User: My target is a transposase IS30-like helix-turn-helix domain-containing protein from Bacillota, possibly just one domain of it, and my binder is a nanobody.

Target: MRLTGKYRYLTFEDRKKIEAWHLLGDRPVDIAARLSVHHTTIYKELQRGATGALDANQREGYSAELAERRLRESFKRRGKRAPAAQ

Starting nanobody: EVQLVESGGGLVQPGGSLRLSCAASGFTFKTSDIIGWVRRAPGKGEELVARILLSMGITYYADSVKGRFTISADISKNTAYLQMNSLRVEDTAVYYCARYTYVGFVISGDTIWGQGTLVTVSS

Modelled complex:
């Protein structure tokens, strides 16, 4: 698989799409391809928003709102800077 | 009574096409719903074929059907569809429609299932 662009920051809109694709059963590599990001970006994102419960696909669930909240909370503890792009 | 009714199954030759319909009765599809198609082939377990999240139009397909099958829905007609192209013998199965309810990020046990429609792909 070939990436055709620069890596970029995930927006909240991207996180809602990740939430939907994950809920429907897509794999992280396919989600990464749809968003034109490296697959490690999606693995890290799924961990950031991990719900602590298995979904209907017997995988760790993902919440876009939880991921966004955790990211915002980690910035408050460490200052104002956003994470570097992947 | 709350039910899903599948239709459009039948006998078709390899390479042919069928369109399955899934009509809701006794309830209305909502934009928060997920509609899915699951199939059972003889001697095999369930295979999730396709899902659509109605609010966003985002879809999922099993690898075995990607590029050949298309899921869609028309909320105004309370009906979902599965367009099946380039059919193969291994697509032979009973196809079930389901409406999934979820809370948070977990699909709940309140899924509504249809009774199924048989698709036979044979020369």
């Amino acid at each position: 698989m070939r990436l055709t662009g620069k890596y970029r920051y995930l927006t909240f809109e991207d996180r809602k799409k990740i939430e939907a694709w994950h809920l429907l059963g897509d794999r992280p590599v396919d989600i990464a391809a749809r968003l034109s990001v490296h697959h490690t970006t999606i693995y890290k994102e799924l961990q950031r928003g991990a719900t602590g419960a298995l979904d209907a696909n017997q995988r760790e669930g993902y919440s876009a709102e939880l991921a966004e909240r955790r990211l915002r909370e980690s910035f408050k503890r460490r200052g104002k800077r956003a994470p570097a792009a992947q | 009574e709350v039910q899903l009714v599948e239709s459009g199954g039948g006998l078709v030759q390899p390479g042919g096409s069928l369109r399955l319909s899934c009509a809701a009765s006794g309830f209305t599809f909502k934009t928060s719903d997920i509609i899915g198609w699951v199939r059972r082939a003889p001697g095999k377990g369930e295979e999730l074929v396709a899902r659509i999240l109605l609010s966003m139009g985002i879809t999922y397909y099993a690898d075995s059907v990607k590029g050949r099958f298309t899921i869609s829905a028309d909320i105004s007609k309370n009906t979902a569809y599965l367009q099946m192209n380039s059919l193969r013998v291994e697509d032979t199965a009973v196809y079930y429609c389901a409406r999934y309810t979820y809370v948070g990020f977990v699909i709940s046990g309140d899924t509504i299932w249809g009774q199924g429609t048989l698709v036979t792909v044979s020369s």

What is the site like?

Advisor: It combines helical target residues, including K16, K17, A20, W21, L23 and L24, with loops spanning G25 to R27 and T51 to Y62. Numbering is sequential along each chain, with no antibody scheme. All structures and binding effects here are predicted, and none is measured.

The starting nanobody is the first baseline, meaning the best design so far. It has no reliable placement on the target, so what its residues touch is unknown.

User: What is the expected affinity change for the binder mutations R51Y in CDR2 and F105R in CDR3?

Advisor: A predicted decrease, so the baseline stays. A positive charge and an aromatic ring trade loops, but there are no dependable contacts to explain the loss.

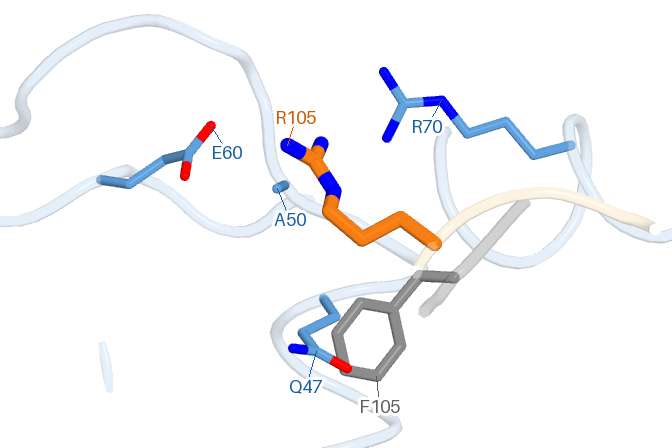
F105R is shown near target Q47, A50, E60 and R70, with the old binder laid onto the new pose, the old side chain gray, the new one orange and target residues blue. Throughout, dashed lines are the polar contacts of just the one model drawn; the text goes by what most predictions agree on, which may be fewer bonds.

User: By your best estimate, does F105N with V106F strengthen, weaken or preserve binding?

Advisor: It roughly preserves it, by this estimate. Moving the ring one place along CDR3 leaves the placement uncertain, and neither mutation is kept.

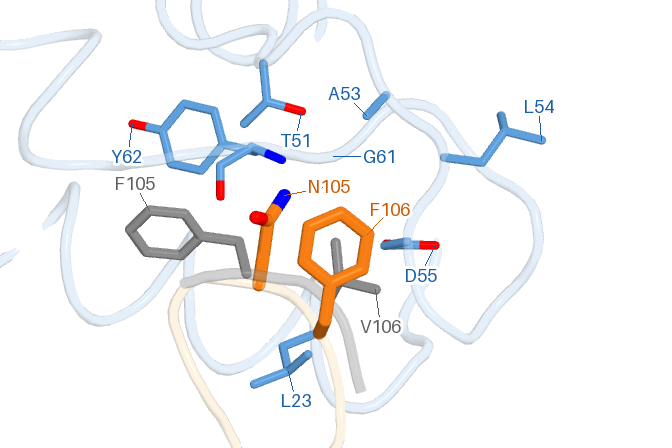
F105N and V106F appear with target L23, T51, A53, L54 and D55.

User: Explain briefly how R51M with F105N changes binding.

Advisor: It erodes predicted binding, and both are dropped. F105N also appears in the previous, neutral pair, which casts suspicion on losing the arginine without isolating it.

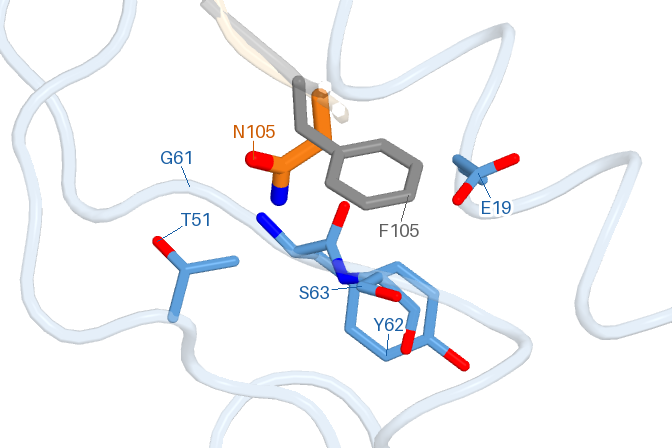
F105N is drawn beside target E19, T51, G61, Y62 and S63.

User: Should V103R and F105G, both in CDR3, go into affinity maturation?

Advisor: They are optional, as modelled binding seems unaffected. Adding a charge and removing the ring does not settle the pose, and the baseline stands.

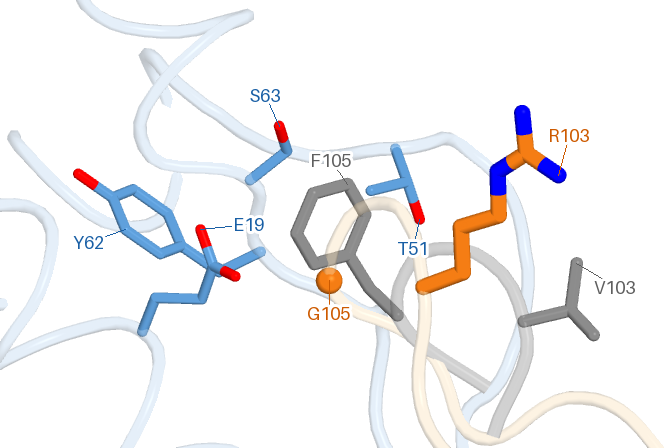
V103R and F105G appear with target E19, T51, Y62 and S63.

User: What affinity change is expected from M56E and I58V in CDR2?

Advisor: A computed decrease, so neither is kept. The pair makes the loop less hydrophobic, which may matter, though no trustworthy pose shows how.

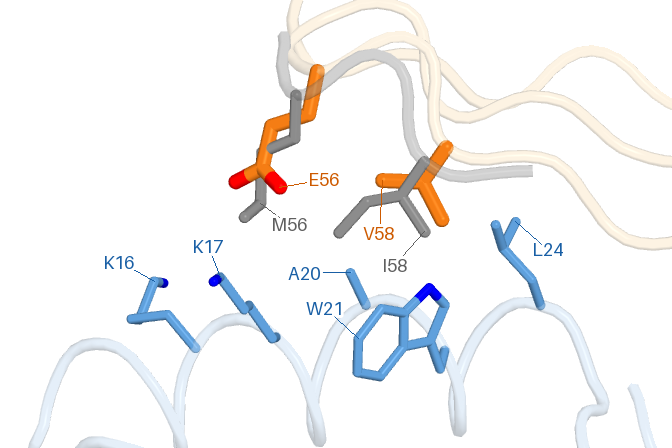
M56E and I58V are shown with target K16, K17, A20, W21 and L24.

User: What is your estimate for L53F with T59W, also in CDR2?

Advisor: Binding weakens, by this estimate, and the baseline holds. Large rings might be hard to accommodate here, but the placement is too uncertain to tell.

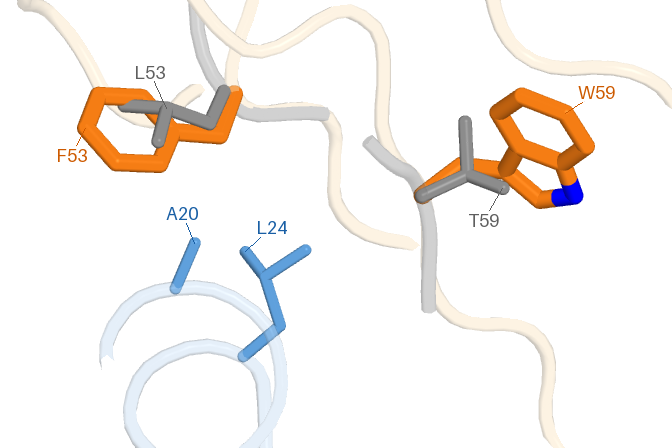
L53F and T59W are drawn with target A20 and L24.

User: How does I34L in CDR1, together with F105L, change binding?

Advisor: It erodes modelled binding, so both are set aside. The positions stay hydrophobic, and no reliable contacts account for the difference.

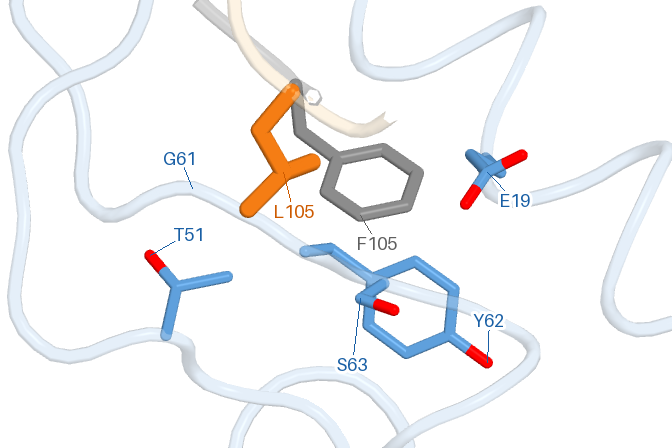
F105L appears among target E19, T51, G61, Y62 and S63.

User: Should T59D with F105L go forward?

Advisor: It is optional; predicted binding is about the same. With an added acid in CDR2 and a smaller side chain in CDR3, the pose remains unresolved, and the baseline is retained.

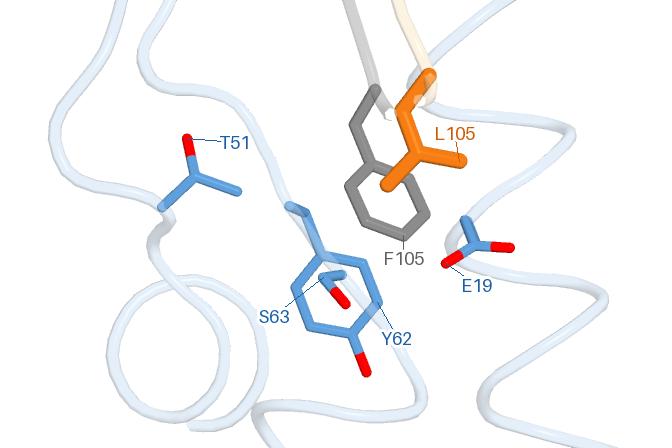
F105L is shown with target E19, T51, Y62 and S63.

User: What is the expected affinity change for R51W with F105Y?

Advisor: A predicted decrease, and neither is adopted. A bulky ring replaces the charged arginine and position 105 gains a hydroxyl, but their effects cannot be separated.

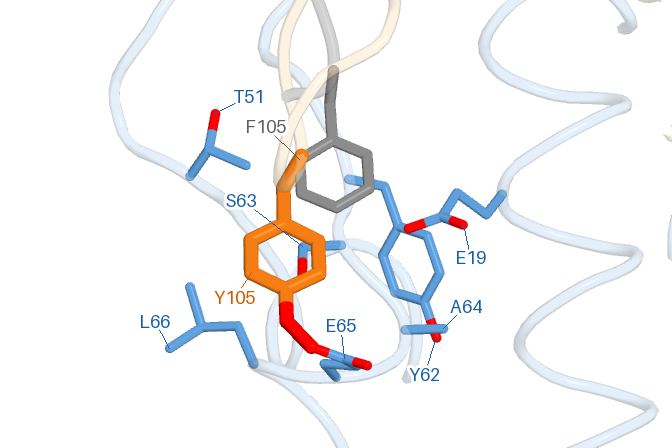
F105Y is drawn with target E19, T51 and Y62 through L66.

User: Does R51W with L53N strengthen, weaken or preserve binding?

Advisor: It weakens it, by this estimate, so the baseline stays. CDR2 gives up a charge and an aliphatic side chain, with no credible pose to interpret.

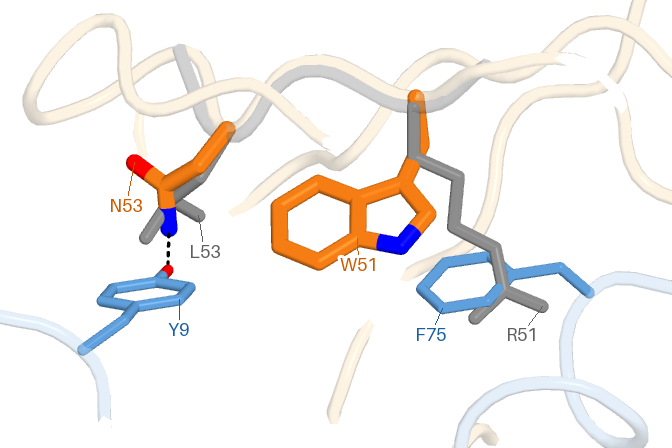
R51W and L53N appear with target Y9 and F75, the old binder laid onto the new pose.

User: What do R51E and L53I do?

Advisor: They erode computed binding and are dropped. This time the charge at 51 is reversed. Every candidate replacing R51 so far fares worse, suggesting that arginine is useful, although another mutation always accompanies its loss.

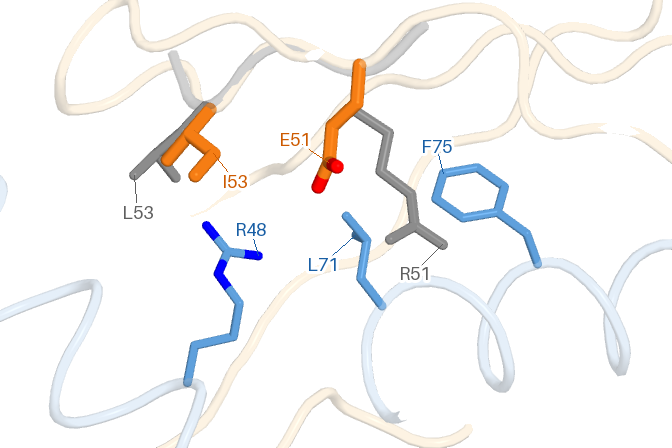
R51E and L53I appear with target R48, L71 and F75, the old binder laid onto the new pose.

User: Should I34M with F105Y go into maturation?

Advisor: No; the pair seems to undermine predicted binding. Both replacements of I34 accompany a loss, so its branched shape may matter, but that inference has no firm pose behind it.

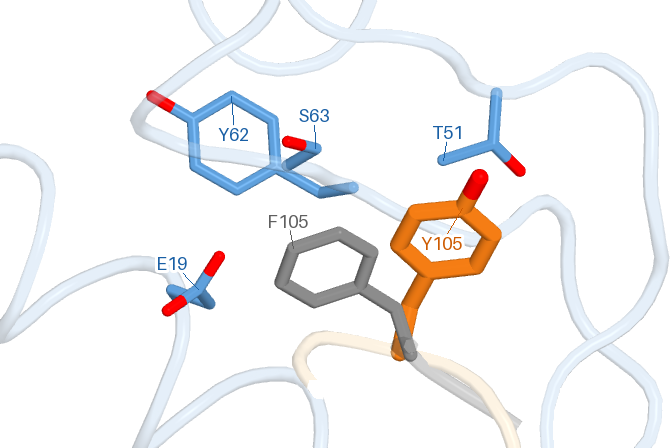
F105Y is shown beside target E19, T51, Y62 and S63.

User: What affinity change is expected from D33Y in CDR1 and Y102H in CDR3?

Advisor: A large predicted increase, and this candidate becomes the baseline. The nanobody now takes a defined position, with its H102 resting against target L23. Its Y33 makes no lasting contact with the target.

The smaller histidine ring may fit against that leucine better than tyrosine does, while replacing the acid at 33 may help indirectly by shaping the loops. Since the mutations arrive together, neither earns the credit alone.

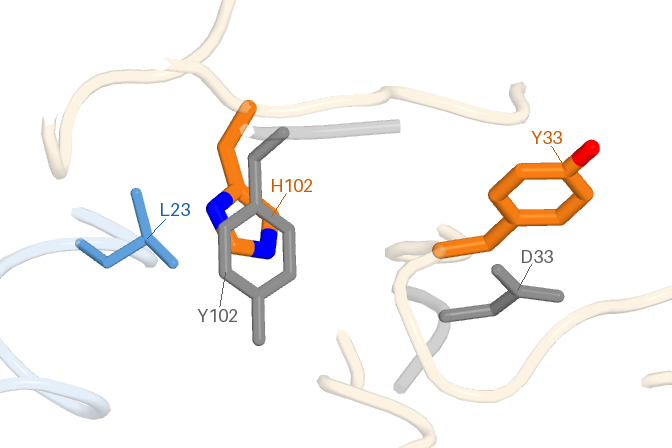
D33Y and Y102H are drawn with target L23.

User: In this baseline, binder F105 lies against target E19, T51, Y62 and S63, while binder G109, also in CDR3, has no steady partner. What is your estimate for F105G with G109D?

Advisor: Binding strengthens, by this estimate, and both mutations join the baseline. G105 only grazes target L23, G61 and Y62, and D109 has no consistent target contact. Elsewhere, the backbone of binder G104 gains a hydrogen bond to target T51, and binder framework residue D63 is no longer close to the like charge of target D30.

Removing the ring may let CDR3 settle its backbone against the target, though D109 could also contribute. F105G brings no gain alongside V103R in the starting design, so any benefit probably depends on the surrounding sequence.

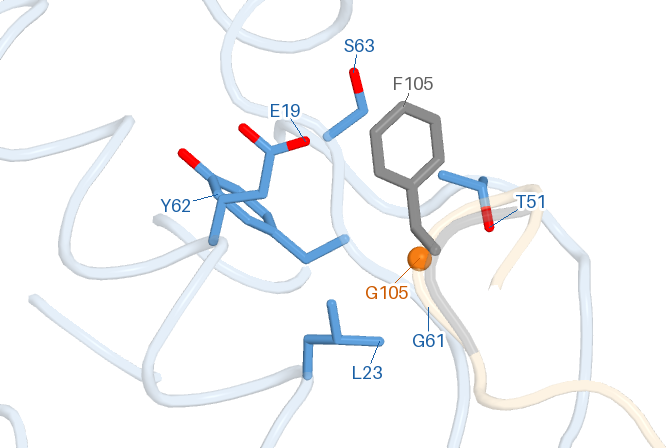
F105G appears with target E19, L23, T51, G61, Y62 and S63.

User: Binder T59 brushes target W21, L24 and D26, and G105 has those light contacts. How does T59R with G105S change binding?

Advisor: It sharply erodes predicted binding, so the baseline stays. The candidate has no dependable pose from which to read new contacts. Arginine may crowd the CDR2 side of the interface, or serine may disfavor a backbone shape that glycine allows.

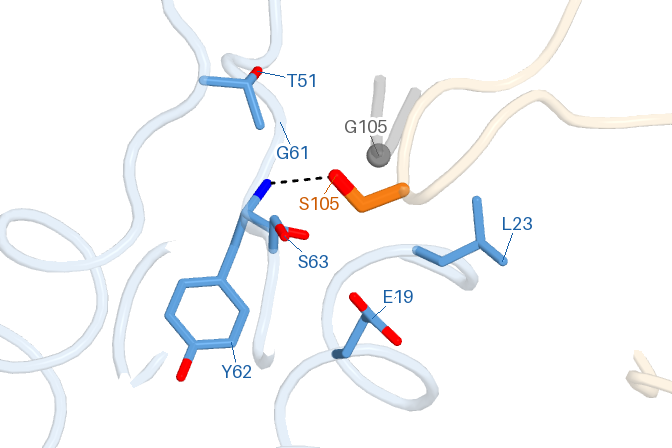
G105S is shown with target E19, L23, T51, G61, Y62 and S63.

User: Binder M56 leans on target K16, and binder I58 sits against target K17, A20 and W21. Should M56D with I58Y go forward?

Advisor: No; it seems to undermine modelled binding severely, and the placement becomes uncertain. An acid beside lysine sounds attractive, but methionine may be using the lysine's hydrocarbon stem, which a short aspartate covers poorly. Tyrosine may also be too large for the space at 58. The earlier loss with M56E and I58V is consistent with a need for well-fitted nonpolar side chains here.

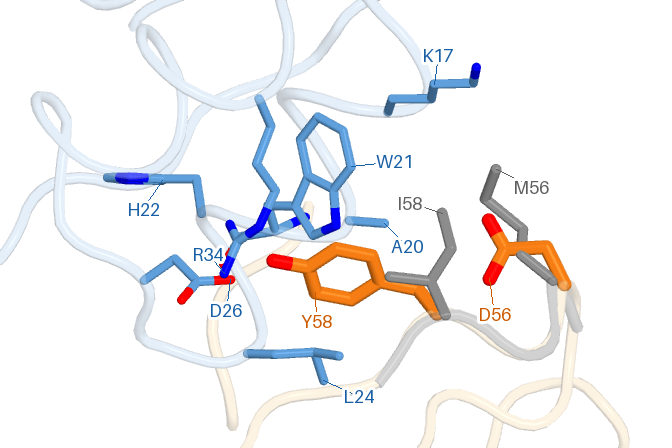
M56D and I58Y, laid onto the baseline's pose, appear with target K17, A20, W21, L24 and D26.

User: Binder L53 nestles against target A20 and L24, near where I58 meets target K17, A20 and W21. What affinity change is expected from L53T with I58L?

Advisor: A large predicted decrease, and neither is kept. No reliable pose survives. Threonine is shorter and more polar than leucine, so it may cover the nonpolar helix face poorly, while leucine at 58 keeps the size of isoleucine but shifts its branch. Either could spoil a close fit.

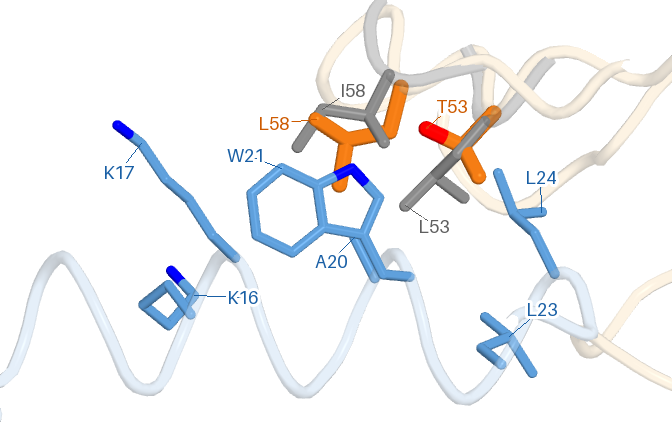
L53T and I58L, laid onto the baseline's pose, appear with target K17, A20, W21, L23 and L24.

User: Binder R51 presses against target L24 and hydrogen-bonds to its backbone, while the backbone of binder G104 bonds to target T51. Does R51N with G104Q strengthen, weaken or preserve binding?

Advisor: It weakens it greatly, by this estimate, and the baseline stands. The new contacts cannot be assigned. Asparagine probably lacks the reach of arginine, in keeping with the losses in all other candidates that replace R51. Glutamine may also distort the CDR3 backbone, so the blame cannot be divided.

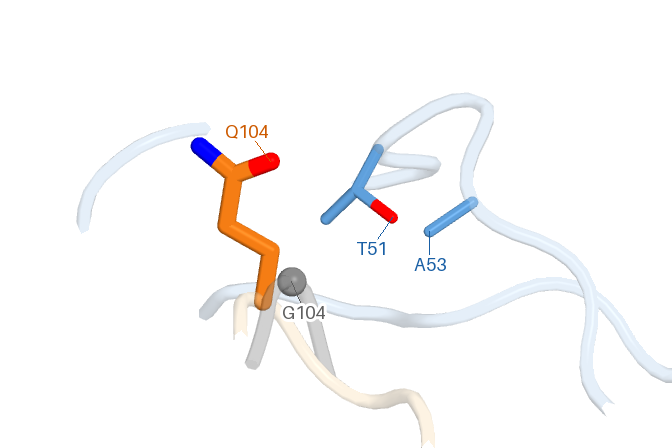
G104Q, laid onto the baseline's pose, is drawn with target T51 and A53.

User: Which design is best overall?

Advisor: The one carrying D33Y, Y102H, F105G and G109D. Its predicted binding is far better than that of the starting nanobody, with moderate confidence in the modelled interface.

Final nanobody: EVQLVESGGGLVQPGGSLRLSCAASGFTFKTSYIIGWVRRAPGKGEELVARILLSMGITYYADSVKGRFTISADISKNTAYLQMNSLRVEDTAVYYCARYTHVGGVISDDTIWGQGTLVTVSS

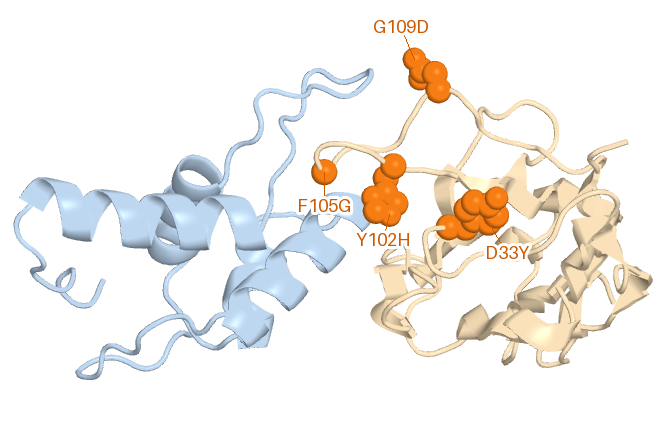
The whole final complex shows the target in pale blue and the binder in pale orange, with side chains that differ from the start as orange spheres.

User: What does this target want from a binder?

Advisor: The predictions favor close, largely nonpolar coverage of the target helix. Binder I34 covers target L23 and L24, L53 covers A20 and L24, I58 meets K17, A20 and W21, and M56 meets K16. Around that patch, they favor a long hydrogen-bond donor at binder 51, where arginine reaches the backbone of target L24, and a compact ring at binder 102 against target L23.

On the target loops, binder Y60 lays its ring along L24 to D26, and binder V106 contacts A53 to D55. Glycines at binder 104 and 105 appear to suit the backbone hydrogen bond to target T51. In the framework, D63 forms a salt bridge with target R27, while K66 sits near target R34, a possible repulsion that no candidate tests.

The predictions favor keeping Y33 and D109 with their partner mutations, although neither has a steady target contact. They argue against replacing R51, putting polar or bulky residues at 53, 56 and 58, or adding side chains at 104 and 105 in the final design, bearing in mind that each warning rests on paired mutations.